User: Which surface of the HYR domain of human sushi repeat-containing protein SRPX does this 85-residue minibinder cover?

Target: MEPPRIKCPSVKERIAEPNKLTVRVSWETPEGRDTADGILTDVILKGLPPGSNFPEGDHKIQYTVYDRAENKGTCKFRVKVRV

Starting binder: SGDDEDAAEVRRARRLLRAFRRWLRRNPPEEFPDEYRLLAVQFLELKRELRAILARGGSARVRREARRTLDWAADQQRDLERALR

Folding the sequences together gives this model.
């Protein structure tokens, strides 16, 4: 019985425009995959959602999915913004 | 052009507001104090963007949707502020 899998999107470092304190950063919300349950679309996000206005910094993003047996799959990445 | 771009921006704002509402339900302020501060920035930015759309004076439909979305952003901001008390 394998836990579900979820693959984080690739998000490149961004540079904020002059005279702006933030930059819009977006990515495609990942899906979980499970041998028993197939595609899992109800993902739990920790951190700002895609399309948010990100200020300068290194922002942690985490997606978690659970299958019906409550096994957990997790992926973590960072949205990095320089000014 | 201008009206179509404004309509797309209103749709983007609405997607974000739905995502923020979902986020607030799942993420208590005790675990995510920094992110709650960043979310407050999001509401300010969205309100500014929606006000700019209203000031441009596009179609009646776009103005109506922008006004409704602006009101929604303000409501969510109040909910955020209550959660931080």
């Amino acid at each position: 019985m394998e836990p579900p899998r979820i693959k984080c999107p690739s998000v490149k470092e961004r540079i904020a425009e002059p005279n702006k304190l933030t930059v819009r950063v977006s990515w495609e919300t990942p899906e979980g995959r499970d041998t028993a349950d197939g595609i899992l679309t109800d993902v739990i996000l920790k951190g700002l959602p895609p399309g948010s206005n990100f200020p300068e910094g290194d922002h942690k993003i985490q997606y978690t999915v659970y299958d019906r047996a409550e096994n957990k799959g997790t992926c973590k990445f960072r949205v990095k913004v320089r000014v | 052009s201008g009206d179509d771009e404004d309509a797309a921006e209103v749709r983007r704002a609405r997607r974000l507001l739905r995502a923020f509402r979902r986020w607030l339900r799942r993420n208590p302020p005790e675990e995510f104090p920094d992110e709650y501060r960043l979310l407050a920035v999001q509401f300010l930015e969205l309100k500014r963007e929606l006000r700019a759309i209203l000031a441009r004076g596009g179609s009646a439909r776009v103005r109506r949707e922008a006004r409704r979305t602006l009101d929604w952003a303000a409501d969510q901001q109040r909910d955020l502020e209550r959660a931080l008390r």

Model: The site centres on the target's strands and loops from Ile44 to Pro55, with Thr22, Arg24 and His59 alongside, although the starting binder has no reliable placement. All structures and binding outcomes here are predictions, with no experiment behind them.

User: The first trial is binder Glu35→Leu, in helix 2. Is it a gain, a loss or neutral for binding?

Model: A predicted gain, so it becomes the incumbent, the best design so far and the base for further mutations. Glu35 had no assignable partners, and Leu35 makes no steady contact, so the contacts do not explain the gain.

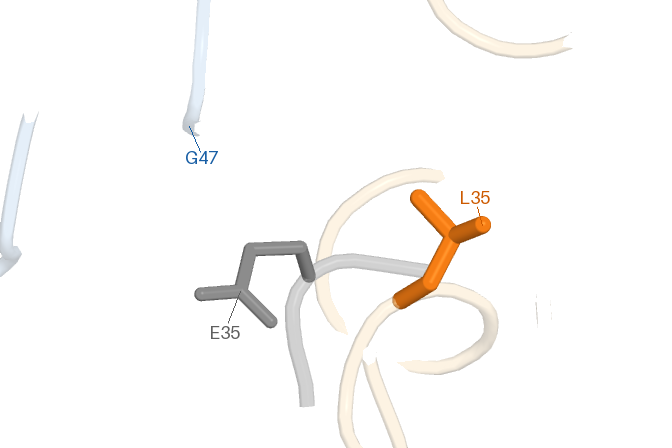
Glu35→Leu near target Gly47, with the old side chain gray, the new one orange and target residues blue. The close-ups each come from a single predicted structure, whose polar contacts are dashed; only those that persist from model to model count as bonds in the text.

User: Leu16, in helix 1, rests on target Gly51 and Ser52. What would you expect Leu16→Trp to do to binding?

Model: Probably weaken it. Trp16 meets target Pro49 and hydrogen-bonds to Ser52, but binder Ala19 and Phe20 come off Pro49. Despite new contacts elsewhere, the large ring may prop the helix away from the surface.

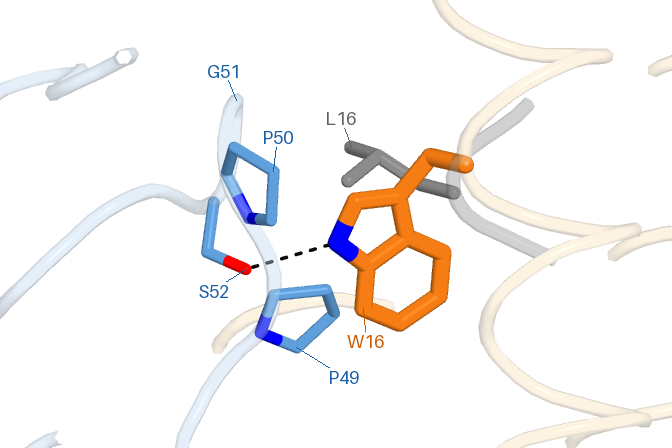
Leu16→Trp beside target Pro49 through Ser52.

User: Glu49, in helix 2, forms a salt bridge with target Arg24. After Glu49→Tyr, is binding more or less avid?

Model: Far less avid, by prediction. The binder no longer has a reliable placement, plausibly because neutral tyrosine cannot replace the charge pairing.

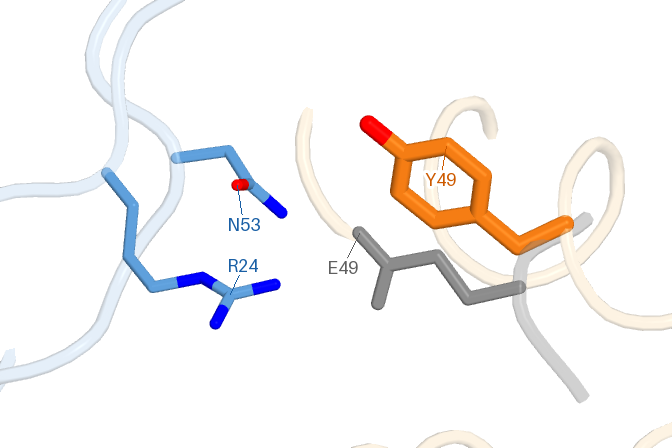
Glu49→Tyr with target Arg24 and Asn53.

User: Loop residue Phe32 lies against target Lys46, while Leu24 in helix 1 and Asp34 in helix 2 lack steady partners. Would Leu24→Phe/Phe32→Tyr/Asp34→Glu bind better or worse than the incumbent?

Model: Worse, as modelled. Tyr32 keeps the Lys46 contact and the others remain unengaged. Contacts shift elsewhere, with binder Ala19 leaving target Pro49 and binder Arg26 leaving target Ile44, but no single mutation can be blamed.

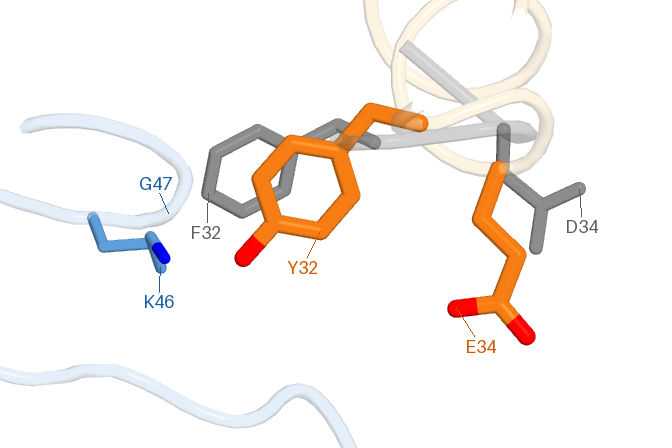
Phe32→Tyr/Asp34→Glu near target Lys46 and Gly47.

User: Trp23 in helix 1, Phe32, and Glu45 in helix 2 touch target Gly47, Lys46 and Asn53, respectively. How's binding affected by Trp23→Arg/Phe32→Asp/Glu45→Asn?

Model: Very negatively, in the prediction, with no dependable pose left. Trading aromatic surface for charges may contribute, though this trial cannot separate the mutations.

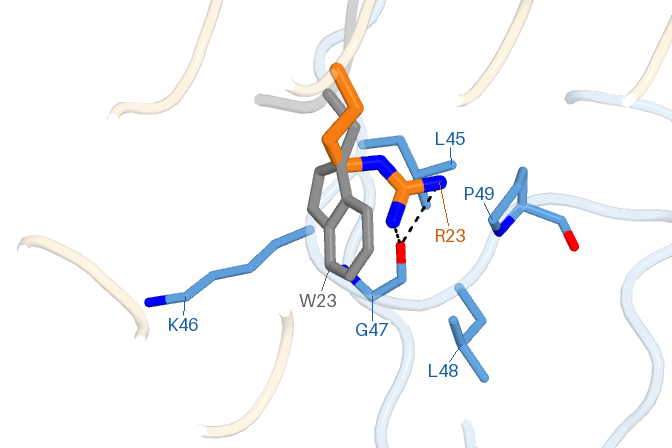
Trp23→Arg beside target Leu45 through Pro49.

User: Val41, in helix 2, only grazes target Thr22 and Asn53. Label Val41→Ile as gain, loss or neutral.

Model: A slight predicted gain, and it is kept. Ile41 reaches target Pro55, and binder Leu16 adds contact with target Pro49. The extra carbon probably helps span the gap to the nonpolar Pro55 ring.

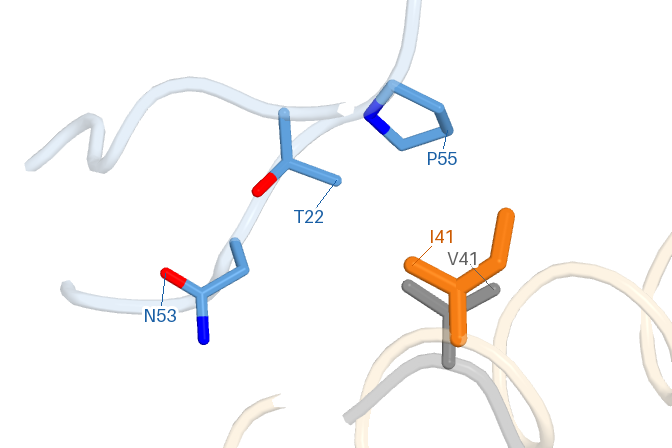
Val41→Ile with target Thr22, Asn53 and Pro55.

User: Leu44, in helix 2, has no steady target contact. What should Leu44→Gly do to binding, if anything?

Model: It is expected to weaken it. Gly44 is also unengaged, yet binder Leu16 and Ile41 lose target Pro49 and Pro55, even as binder Trp23 gains target Leu45. Glycine may loosen the helix and disturb the binding face indirectly.

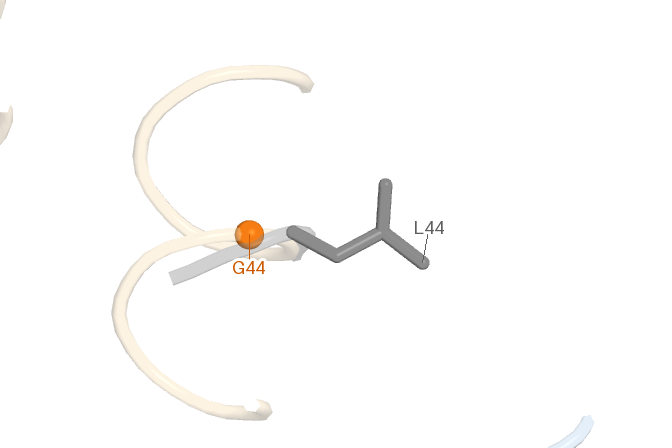
Leu44→Gly, with no target residue close enough to draw.

User: Glu9, in helix 1, makes a salt bridge to target Arg24. Does Glu9→Gln bind more or less avidly?

Model: Much less avidly, the prediction suggests, and the pose becomes uncertain. Glutamine is similar in size but neutral, which points to the charge as important.

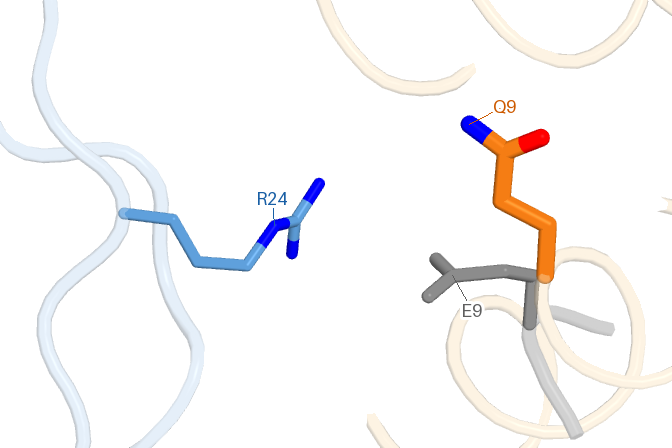
Glu9→Gln with target Arg24.

User: Phe32 still leans on target Lys46. Would Phe32→Asp alone be better or worse than the incumbent?

Model: Slightly better in predicted binding, so it carries forward. Asp32 has no steady partner, binder Glu31 loses its salt bridge to target Lys46, and binder Trp23 gains target Leu48. That gives no clear explanation, but suggests Asp32 alone did not cause the earlier triple mutant's loss.

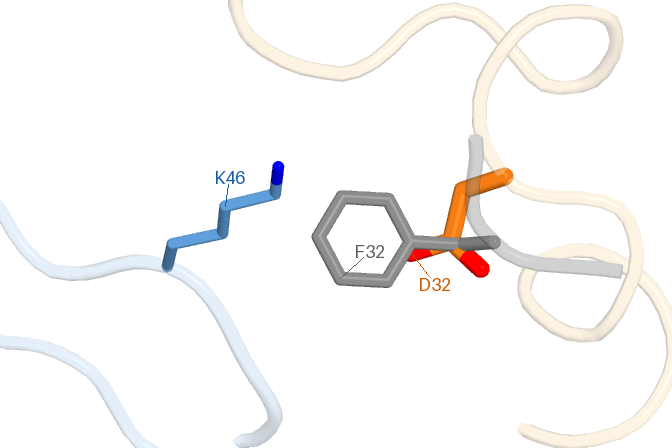
Phe32→Asp near target Lys46.

User: Back at Glu9 and its bridge to target Arg24, how's binding affected by Glu9→Asp?

Model: Negatively, as computed. Asp9 keeps the charge but makes no lasting contact, probably because it is a carbon shorter. Together with the glutamine result, this suggests that both charge and reach matter.

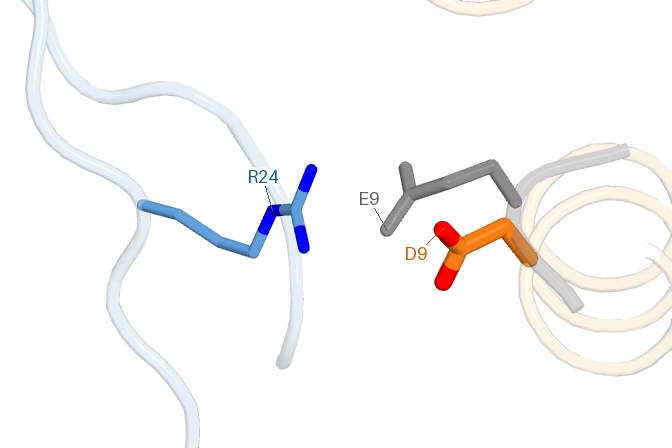
Glu9→Asp with target Arg24.

User: Thr69, in helix 3, has no regular target partner. Is Thr69→Ile a gain, a loss or neutral?

Model: Neutral in the prediction, so the incumbent stays. Ile69 remains off the interface. Binder Leu35 picks up target Gly47 and Leu48 as binder Trp23 loses them, perhaps an even trade.

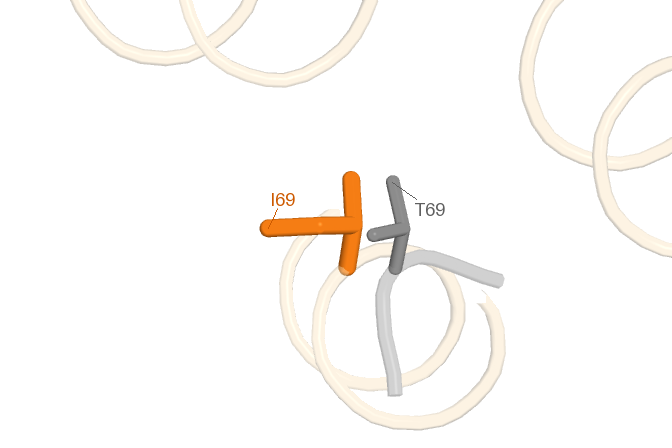
Thr69→Ile, with no target residue within drawing range.

User: Gln42, in helix 2, touches target Leu48 and Asn53 and hydrogen-bonds to the Asn53 backbone. What would you expect from Gln42→Asn?

Model: Stronger predicted binding, making this the new incumbent. Asn42 gives up Leu48 but keeps the packing and backbone hydrogen bond at Asn53. The shorter amide may hold that bond with less flexibility to lose.

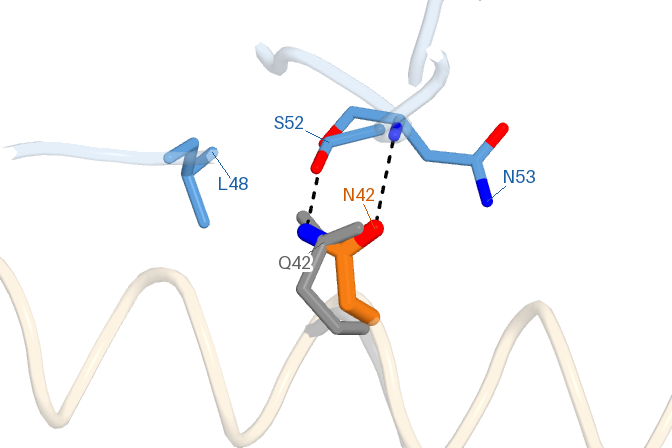
Gln42→Asn with target Leu48, Ser52 and Asn53.

User: Leu39, in helix 2, just brushes target Leu48. After Leu39→Pro, is binding more or less avid?

Model: Far less avid, as modelled, with no trustworthy placement. Proline lacks the backbone hydrogen-bond donor that a helix needs, so it likely distorts this part of the binding face.

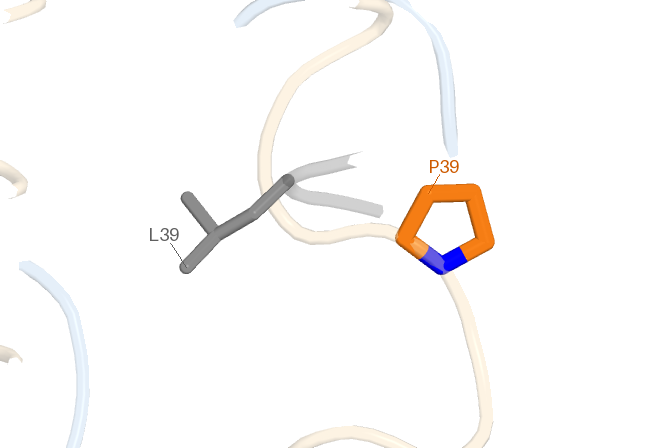
Leu39→Pro, with the old binder laid onto the new pose and no target residue near enough to draw.

User: Leu16 covers target Pro49, Gly51 and Ser52, while binder Ile41 and Glu45 meet target Pro55 and Asn53. Would Leu16→Gln/Ile41→Ser/Glu45→Thr bind better or worse?

Model: Worse than the incumbent, by prediction. Gln16 touches target Gly51 and hydrogen-bonds to the backbone of Pro50 and Ser52, but Ser41 disengages and Thr45 only skims Asn53. The pose shifts and binder Glu9 loses target Arg24. New polar contacts apparently fail to repay these losses, though the mutations' shares are unknown.

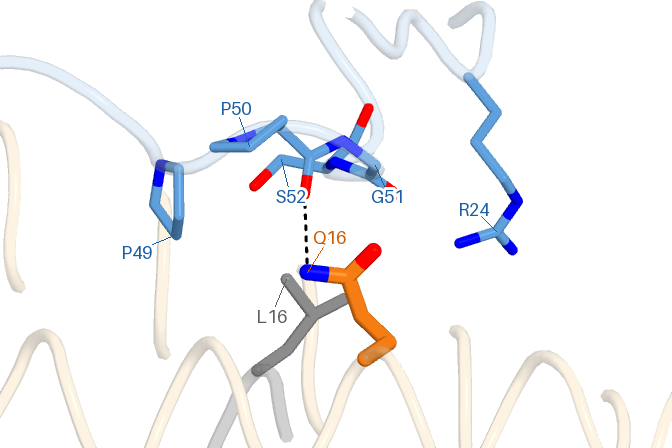
Leu16→Gln with target Arg24 and Pro49 through Ser52.

User: Asp32 now lightly touches target Lys46. How's binding affected by Asp32→Glu?

Model: It isn't, really, in the prediction, and Asp32 stays. The longer Glu32 lies against Lys46 and forms a salt bridge, while binder Leu16 loses target Pro49. An added charge pair need not bring a net gain.

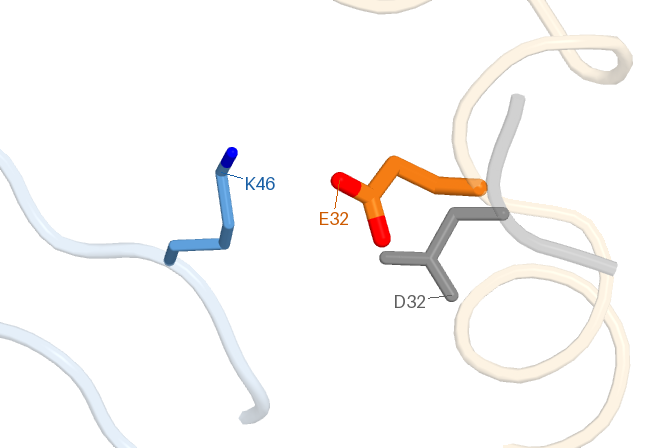
Asp32→Glu beside target Lys46.

User: In the incumbent, Trp23, Asp34 and helix 2's Phe43 all lack steady target contacts. Label Trp23→Leu/Asp34→Glu/Phe43→Ala as gain, loss or neutral.

Model: A large predicted gain, and all three are kept. Leu23 skims target Leu45, Lys46, Gly47 and Pro49, while Glu34 and Ala43 stay unengaged. Binder Asn27 and Asp32 settle against target Lys46, Asp32 with a salt bridge, although binder Ile41 leaves target Pro55. Less bulk may let the binder's loop seat better, but no mutation can be credited alone.

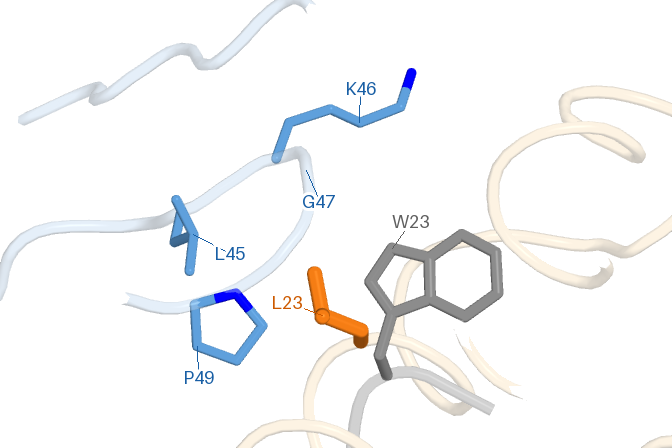
Trp23→Leu with target Leu45, Lys46, Gly47 and Pro49.

User: Leu16 still sits over target Pro49, Gly51 and Ser52. What would Leu16→Ala do to binding?

Model: It is predicted to weaken it greatly. Ala16 holds no steady contact, and binder Arg12 and Ala19 lose target Gly51 and Pro49. Since tryptophan also fares worse, this patch seems to suit a medium-sized hydrophobic side chain.

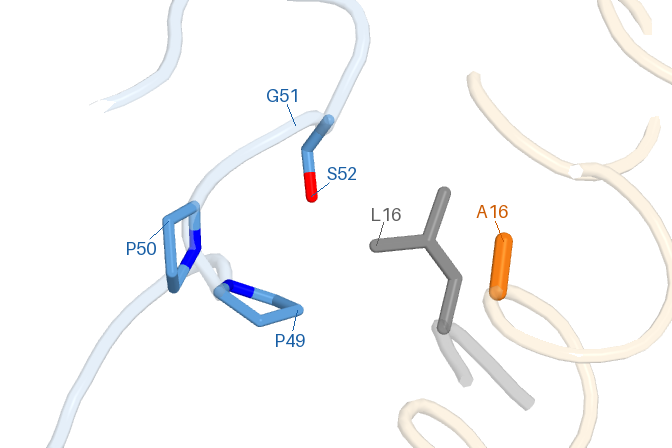
Leu16→Ala beside target Pro49 through Ser52.

User: Glu5, in helix 1, has no consistent target partner. Does Glu5→Arg bind more or less avidly?

Model: Apparently neither; predicted binding looks unchanged, and the incumbent stands. Arg5 is also unengaged, which probably explains why reversing the charge is tolerated.

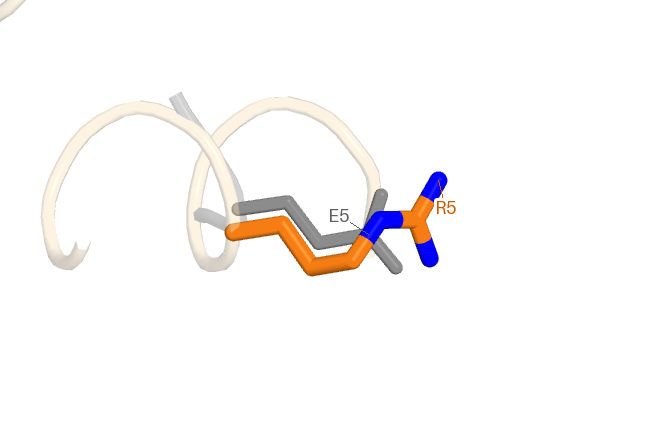
Glu5→Arg, with no target residue close enough to show.

User: Asp32 now rests on target Lys46 and forms a salt bridge with it. Would Asp32→Tyr bind better or worse than the incumbent?

Model: Neither; it is computed to be about the same and is not kept. Tyr32 lies against Lys46 without the bridge, and binder Leu23 sits more firmly on target Leu45 and Pro49. Packing may make up for the lost charge pair.

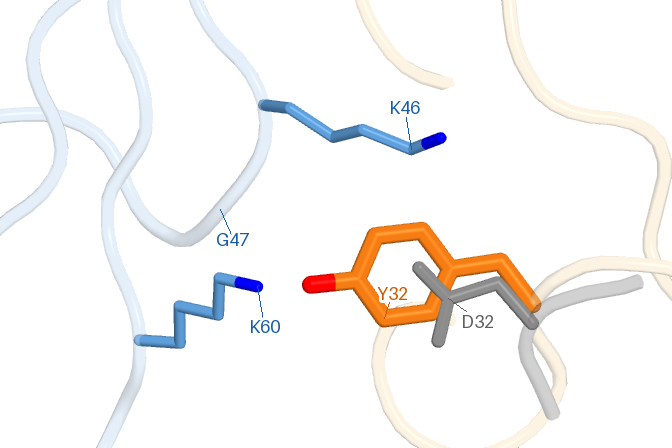
Asp32→Tyr with target Lys46, Gly47 and Lys60.

User: Which design is best overall?

Model: The one carrying Trp23→Leu/Phe32→Asp/Asp34→Glu/Glu35→Leu/Val41→Ile/Gln42→Asn/Phe43→Ala. It has a confidently modelled interface and is predicted to bind far better than the start.

Final binder: SGDDEDAAEVRRARRLLRAFRRLLRRNPPEEDPELYRLLAINALELKRELRAILARGGSARVRREARRTLDWAADQQRDLERALR

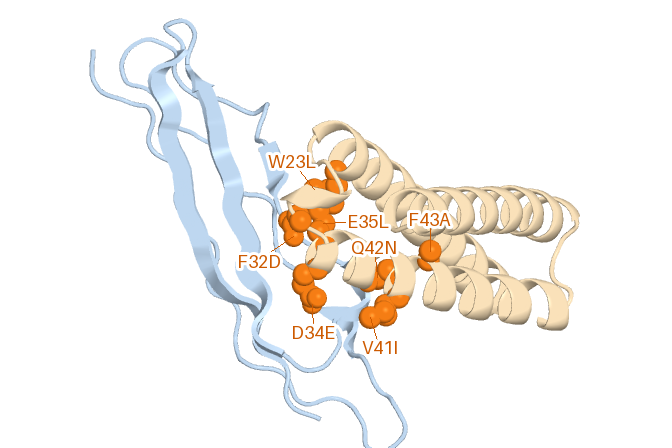
The whole final complex, with the target pale blue, the binder pale orange and side chains that differ from the start as orange spheres.

User: What does this target want from a binder?

Model: The predictions favor glutamates at binder positions 9 and 49, pairing with target Arg24. They also favor nonpolar cover over target Pro49 through Ser52, from a medium-sized Leu16 supported by Ala19 and Phe20. Along helix 2, they favor a short amide at 42 for the target's Asn53 backbone, and leucine at 35, which ends up on target Gly47 while binder Leu38 covers target Leu48 and Pro55.

Leu23, Glu34 and Ala43 are favored as a set. Binder position 32, by target Lys46, accepts acidic or aromatic side chains with little difference. The predictions argue against neutralizing the glutamates at 9 and 49, shortening Glu9, making position 16 much larger or smaller, or putting proline or glycine into helix 2, even where it scarcely meets the target.